# Shaping a minibinder for an FHA domain

The target is an FHA domain-containing protein from Pseudomonadota, or possibly one domain of it: MTLKRITLQLARNPGITEGDARIGYFIVAPLTGDGHLDVDTWREHKKECRVTRFHPDPDEHATGLLTHRGNQWKFHYDDEDEGDDEAGYRLGDHVFKEGEYITVASHGETPLTYRITDISDV

The starting design is an 84-residue minibinder: QSEAEREIRRFLRELLAYLEREAEEDDGFAEGIKGNISSLLGDPVFDFEELGAELRMIRDFMEEDPELRAAFQRSLDRAEALLQ

Predicted starting complex, target first:
Amino acid sequence: MTLKRITLQLARNPGITEGDARIGYFIVAPLTGDGHLDVDTWREHKKECRVTRFHPDPDEHATGLLTHRGNQWKFHYDDEDEGDDEAGYRLGDHVFKEGEYITVASHGETPLTYRITDISDV
Amino acid sequence: QSEAEREIRRFLRELLAYLEREAEEDDGFAEGIKGNISSLLGDPVFDFEELGAELRMIRDFMEEDPELRAAFQRSLDRAEALLQ
């Protein structure tokens, strides 16, 4: 079993002094032995690598796929235009480990930082 | 490589060192910026879209941190000008 379920929760950001555990993502993705996103394994399991965005406002919920193109990792949501894609900032360079932080950008807005709060086997 | 890229790299290194000294361990946005800068500095040549996005994040951080702004606003203005 090589797929992990990764939980991201909104961390402190400008204007969001306490973060918000109710806002974030579940990502199903393969990790290498040293904790990086595994492009080769992802390519073999594309349809299983799903992303769920969660939020207190139900209009902000979305589900879709973790995608990789041109060295970029993106969240491509079902039934939405590519303009609604979100991008992990240089996500391939980050080690995925509980307590580490990553950045996600939406719709040309300023990116926000999330904390990795859980990594579990799928 | 270019003088502009060398100036921007120097700014990013100085900012990273400052954040490593001054930012609180649980400041999630500062931790995110530190990780992003470290990742950018690992590349031999900048991707200008990724660099621009990071400079925008840094500017938003400065607007809520007067000490950081006082120390780095001119350097950030210069880095943004060089990117344009």

Binder helices 2 and 3 lie across target strand residues Y101 and T103 and reach loops carrying R12 to G15, Y89 and R90, and P111. Every structure and outcome here is predicted; none is measured. Each mutant is built on the running best and compared with it, and mutations are always in the binder.

## Around target Y89 and R90

Problem: A53, on helix 3, only grazes target Y89. What does A53L do?

Solution: The mutant ranks higher and becomes the running best. L53 rests against target Y89 and P111, probably filling nonpolar space that alanine leaves open.

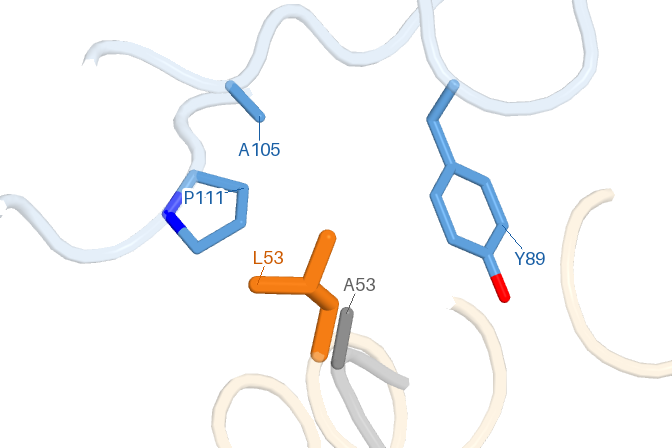
A53L near target Y89, A105 and P111, with the old side chain gray, the new one orange and target residues blue. Each close-up shows one of several predicted models, with close polar atoms joined by dashes; the discussion ignores those that don't recur across predictions.

Problem: F29, on helix 2, meets target N13, P14 and T113. L51 brushes target Y89, and L53 contacts Y89 and P111. How do F29M, L51K and L53F fare together?

Solution: By the model, this mutant is far less likely to bind, and it is dropped. No reliable placement emerges, so contacts cannot identify the cause.

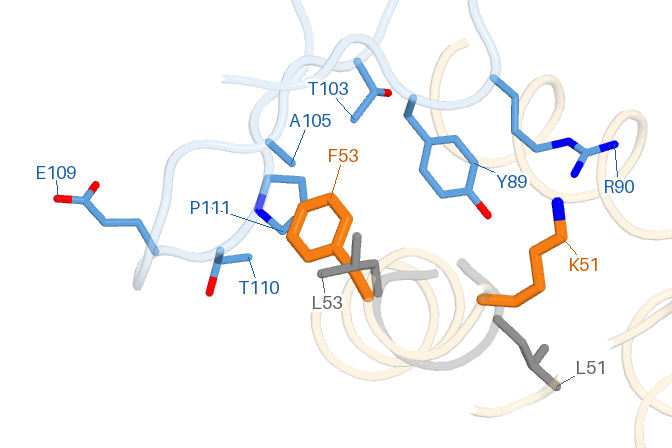
L53F and L51K laid onto the earlier pose, near target Y89, R90 and P111.

Problem: F29 lies against target N13, P14 and T113, while E50 on helix 3 touches target Y89 and salt-bridges R90. What follows from F29Y with E50D?

Solution: The modelled interaction gets stronger, and both are kept. Y29 stays on target N13 and P14, D50 preserves glutamate's contacts, and binder S39 now nestles against target D93. The shorter acid may seat the helices more snugly, but neither mutation is tested alone.

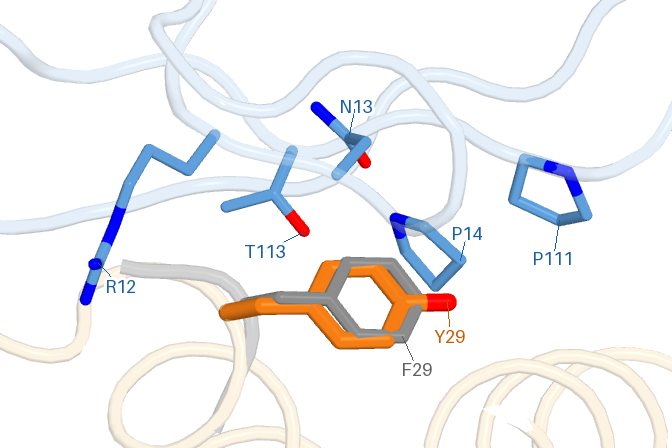
F29Y beside target N13, P14 and T113.

Problem: L40, on helix 2, leans on target R90, and R56, on helix 3, skims target E109 and T110. What about L40E with R56D?

Solution: The pair is computed to be very unfavorable. E40 forms a salt bridge with target R90, but binder D50 loses its packing there and its backbone hydrogen bond to target Y89. D56 only skims target T110. Another acid may compete for an arginine that already has partners.

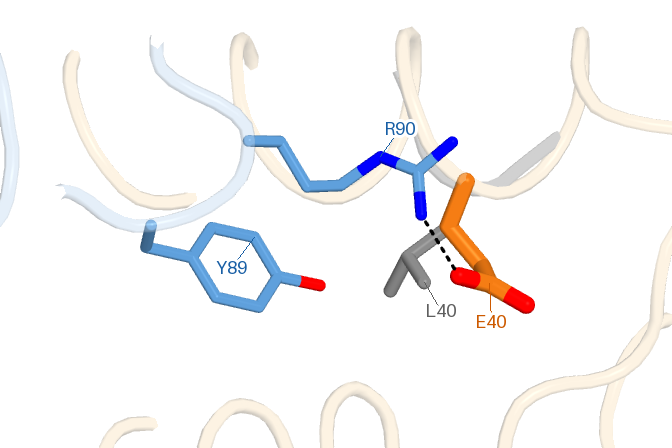
L40E beside target Y89 and R90.

## Along binder helix 3

Problem: M57 sits against target T103 and P111. Loop residue D26 grazes target R12 and Y101, and F61 grazes target P14. How do D26S, M57L and F61Y compare?

Solution: They rank far lower. S26 has no steady contact, L57 retains only target P111, and Y61 brushes target R12 and P14. Branched leucine may lack methionine's reach toward T103, though this mutant cannot separate the effects.

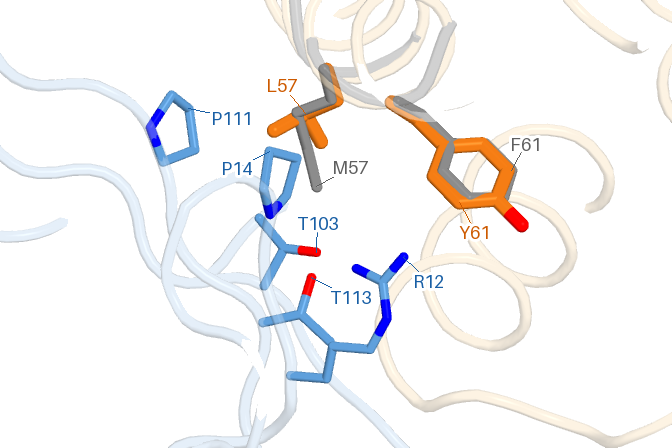
M57L and F61Y with target R12, P14, T103 and P111.

Problem: L53 contacts target Y89 and P111, and D60 rests on target P14. What happens with L53F and D60A?

Solution: The modelled interaction gets much weaker. A60 still meets target P14, and F53 even adds target A105, so lost contacts do not explain it. The rigid ring may fit poorly.

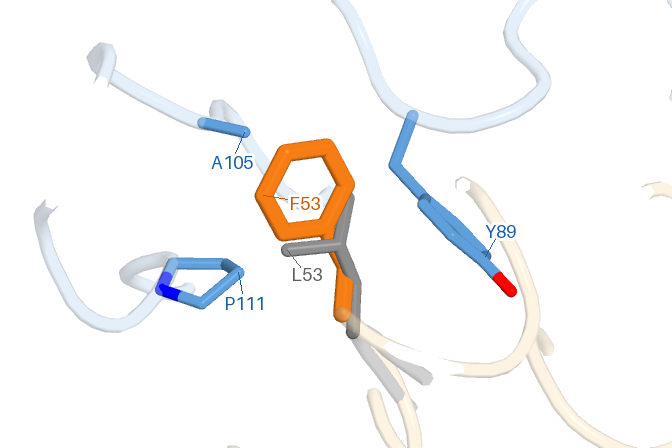
L53F among target Y89, A105 and P111.

Problem: E54 makes only glancing contact with target Y89. What does E54K do?

Solution: Binding becomes far less likely, by the model, which cannot place the binder with confidence. A positive charge may be unwelcome near target R90.

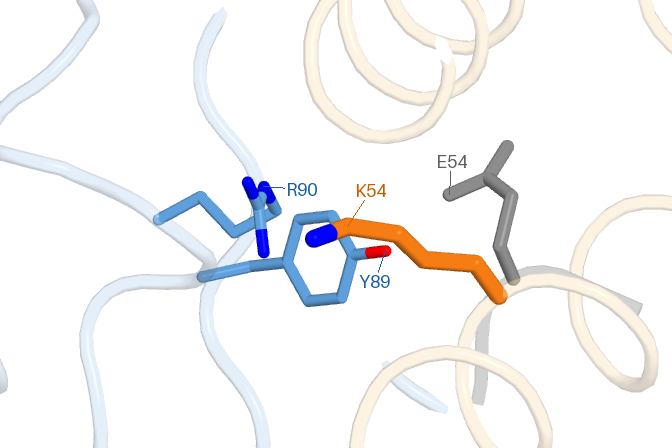
E54K laid onto the earlier pose, near target Y89 and R90.

Problem: L51 also just brushes target Y89. How does L51V fare?

Solution: It ranks about level and is not kept. V51 remains marginal, which probably explains the tolerance, although binder D43 shifts onto target R90 and away from D93.

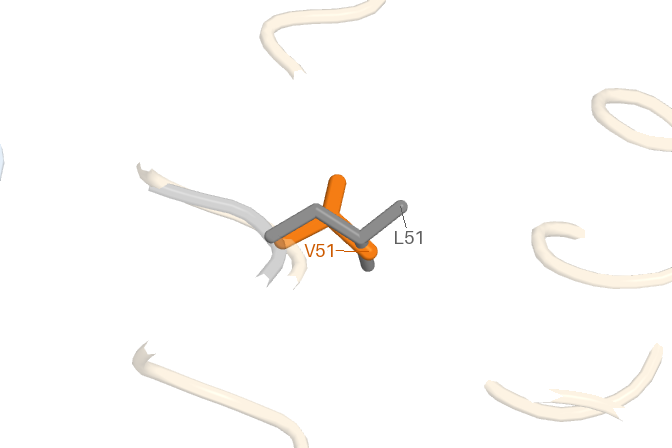
L51V, with no target residue close enough to draw.

Problem: L53 lies against target Y89 and P111. What comes of L53K?

Solution: This mutation is computed to be strongly unfavorable. Lysine reaches the same residues, so the likely cost is placing a charge on a largely nonpolar patch.

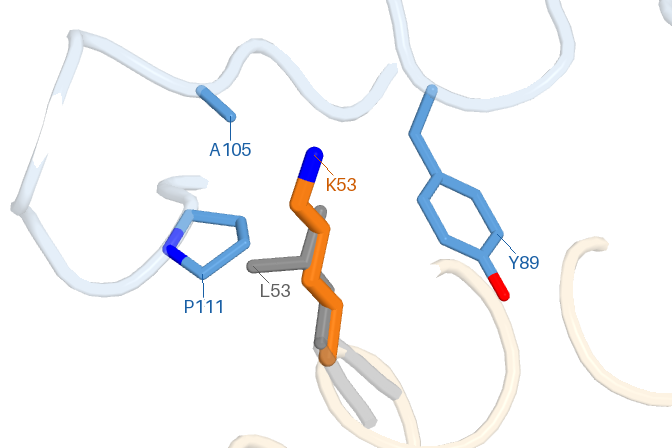
L53K among target Y89, A105 and P111.

## Facing the target's loops

Problem: S39, on helix 2, hydrogen-bonds to target R90 and D93. L53 meets target Y89 and P111, while E64, on helix 3, touches target P14 and hydrogen-bonds to the G15 backbone. What do S39Y, L53M and E64V do?

Solution: The mutant ranks far lower. Y39 lies against target Y89, R90 and D93 and hydrogen-bonds to H94, M53 adds target A105, and binder E24 pairs with target R12. However, the original hydrogen bonds at 39 and 64 vanish, as does packing by binder L40 and D60. Those losses plausibly outweigh the gains.

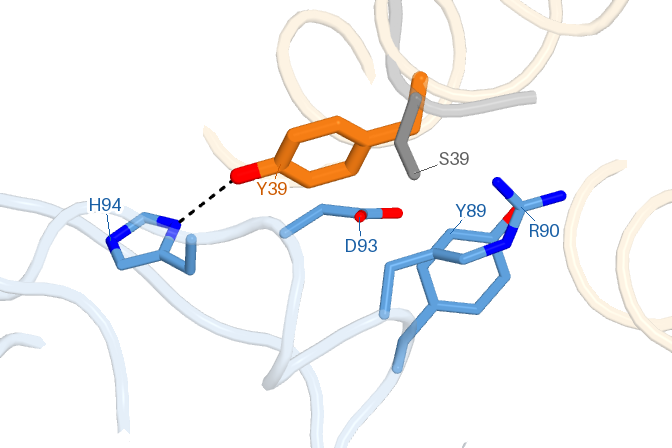
S39Y with target Y89, R90, D93 and H94.

Problem: G28, early in helix 2, lightly touches target R12, Y101 and T113. What does G28P change?

Solution: The modelled interaction is about the same, and glycine stays. P28 settles against target A11, R12 and Y101, but the added contact brings no clear benefit.

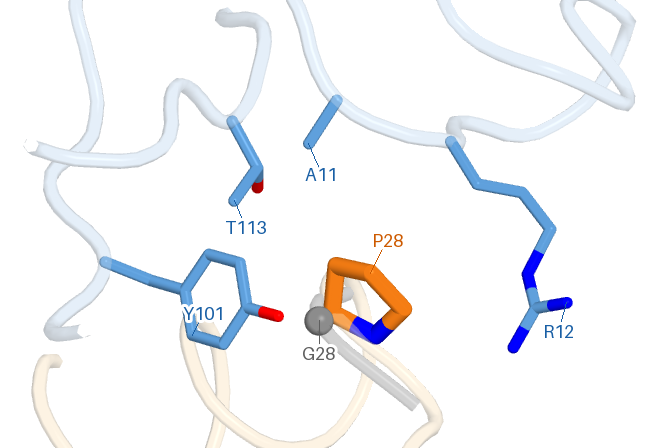
G28P beside target A11, R12 and Y101.

Problem: F61 scarcely reaches target P14. What does F61Y do alone?

Solution: It is computed to be roughly neutral and is not kept. Y61 is just as peripheral, suggesting that the earlier drop with D26S and M57L involves at least one of those mutations.

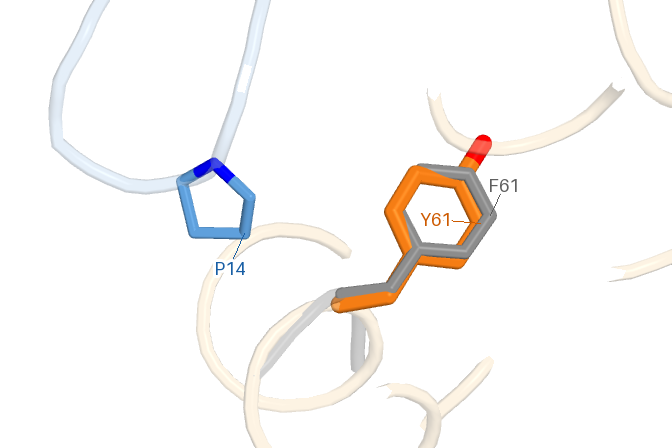
F61Y near target P14.

Problem: L40 rests on target R90, which binder loop residue D47 grazes, and E54 skims target Y89. How do L40Y, D47Q and E54Y fare?

Solution: They rank far lower, with no dependable placement. Removing acids and adding bulk near target R90 may both hurt. As with E54K, the negative charge at 54 is lost.

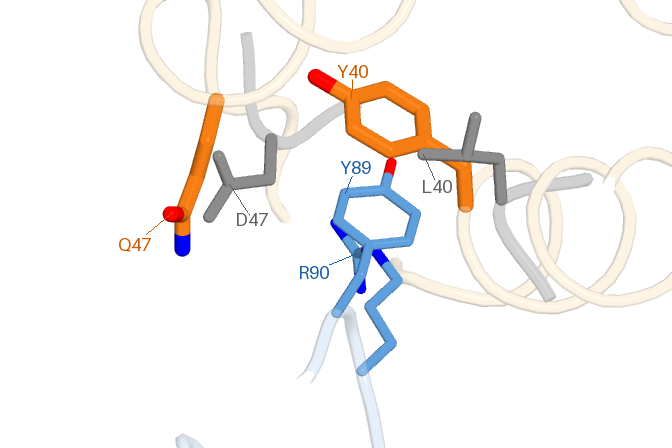
L40Y and D47Q near target Y89 and R90.

Problem: Loop residue D43 salt-bridges target R90 but sits near the target's like-charged D93. D47 brushes target R90, and F61 brushes target P14. What about D43I, D47P and F61W?

Solution: The combination is computed to be very unfavorable, and its bound position is uncertain. Losing the salt bridge or constraining the loop with proline could be responsible.

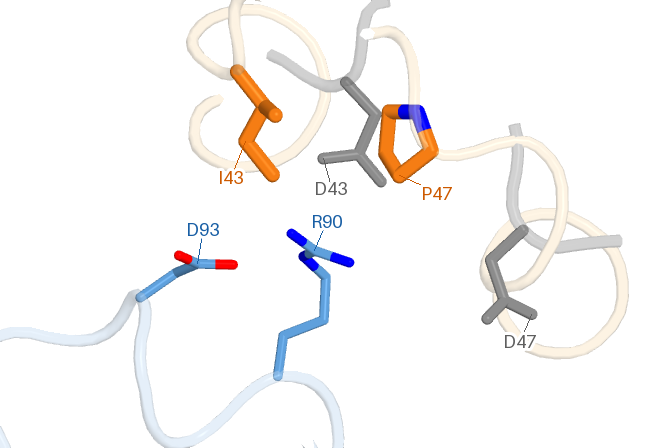
D43I and D47P near target R90 and D93.

Problem: E22, on helix 1, has no steady target contact. D60 lies against target P14, which F61 grazes. What do E22H, D60A and F61Y do together?

Solution: This mutant is more likely to bind, by the model, and all three carry forward. The contacts are essentially unchanged and do not explain why, although alanine may suit proline's nonpolar ring better than aspartate does. The result also casts suspicion on L53F in its earlier pairing with D60A.

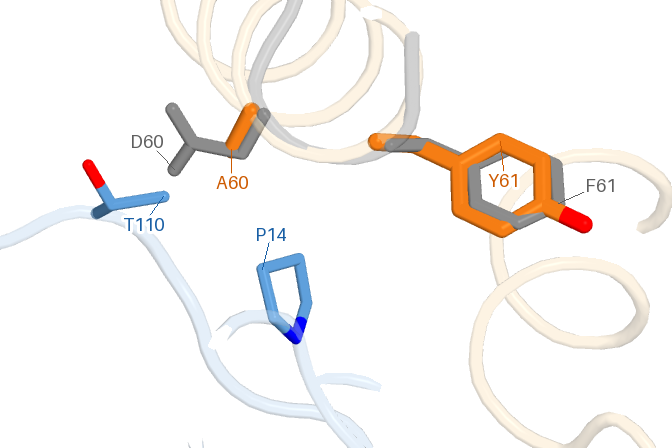
D60A and F61Y with target P14 and T110.

## The rim and beyond

Problem: G32, on helix 2, skims target Y101, T103 and T113. On helix 3, F48 has no steady contact, and R56 now hydrogen-bonds to the backbone of target E109. What follows from G32A, F48K and R56M?

Solution: The modelled interaction gets stronger, giving a new running best. A32 meets target T113, M56 meets target T110, and K48 stays unengaged. Binder L53 gains target A105 and binder D43 settles on target R90, away from D93, while binder E31 leaves target Y101. Closer nonpolar packing and alanine's helix preference may help, but no single mutation can be credited.

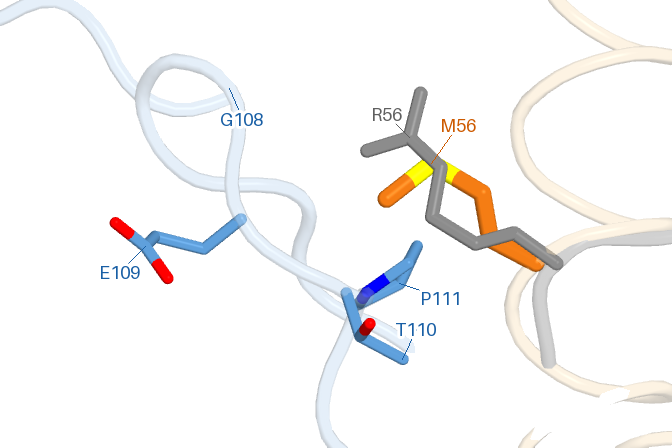
R56M beside target E109, T110 and P111.

Problem: Neither F46, in a loop, nor D77, on helix 4, steadily touches the target. What do F46L and D77E do?

Solution: The ranking hardly moves, and neither is kept. Both remain out of contact, probably explaining the result, though binder D43 drifts back toward target D93.

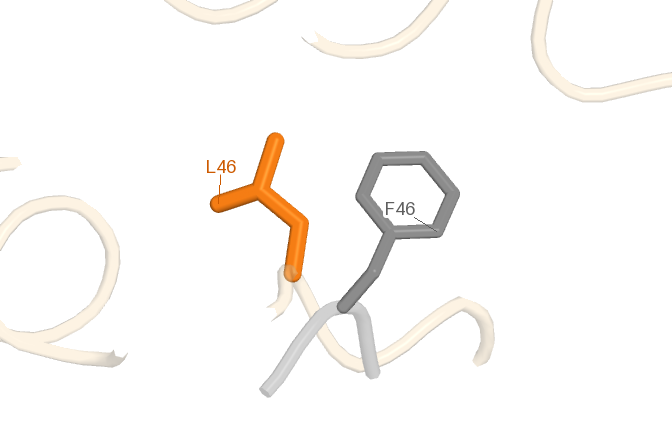
F46L, with no target residue close enough to draw.

Problem: E3, on helix 1, has no lasting target contact. How does E3R fare?

Solution: It is computed to be about neutral and is left out. R3 makes no steady contact either, so its charge probably matters little.

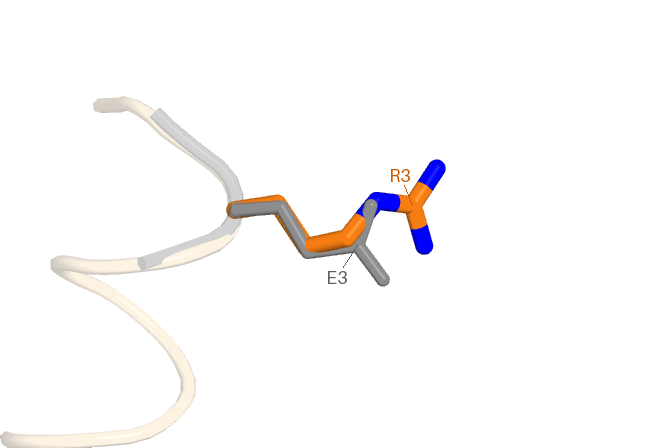
E3R, with no target residue near enough to show.

## The whole interface

The overall best carries E22H, F29Y, G32A, F48K, E50D, A53L, R56M, D60A and F61Y, and ranks far above the start with a confidently predicted interface: QSEAEREIRRFLRELLAYLERHAEEDDGYAEAIKGNISSLLGDPVFDKEDLGLELMMIRAYMEEDPELRAAFQRSLDRAEALLQ

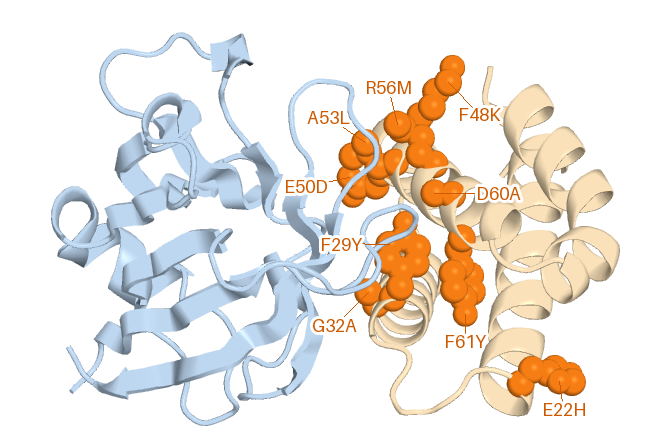
The final complex, with the target pale blue, the binder pale orange and side chains that differ from the start as orange spheres.

Around target Y89 and R90, the predictions favor acids at binder positions 43 and 50, a small hydrogen-bonding serine at 39, leucine at 40 and glutamate retained at 54. Over target Y89, A105 and P111 they favor leucine at 53, the only gain traced to a single mutation. Binder M56 and M57 extend this packing to target T110 and T103, and binder N36, never varied, hydrogen-bonds to T103.

Toward target N13, P14 and T113, the favored binder offers an aromatic ring at 29 and alanines at 32 and 60. Its E64 hydrogen-bonds to the target's G15 backbone, and its D27 salt-bridges target R12.

The predictions clearly disfavor lysine at 53 or 54. Combined mutations also caution, less certainly, against rings at 39, 40 or 53, another acid at 40, leucine at 57 and removal of the loop acids at 43 and 47. Added contact alone does not ensure a stronger modelled interaction: size and charge must also suit the patch.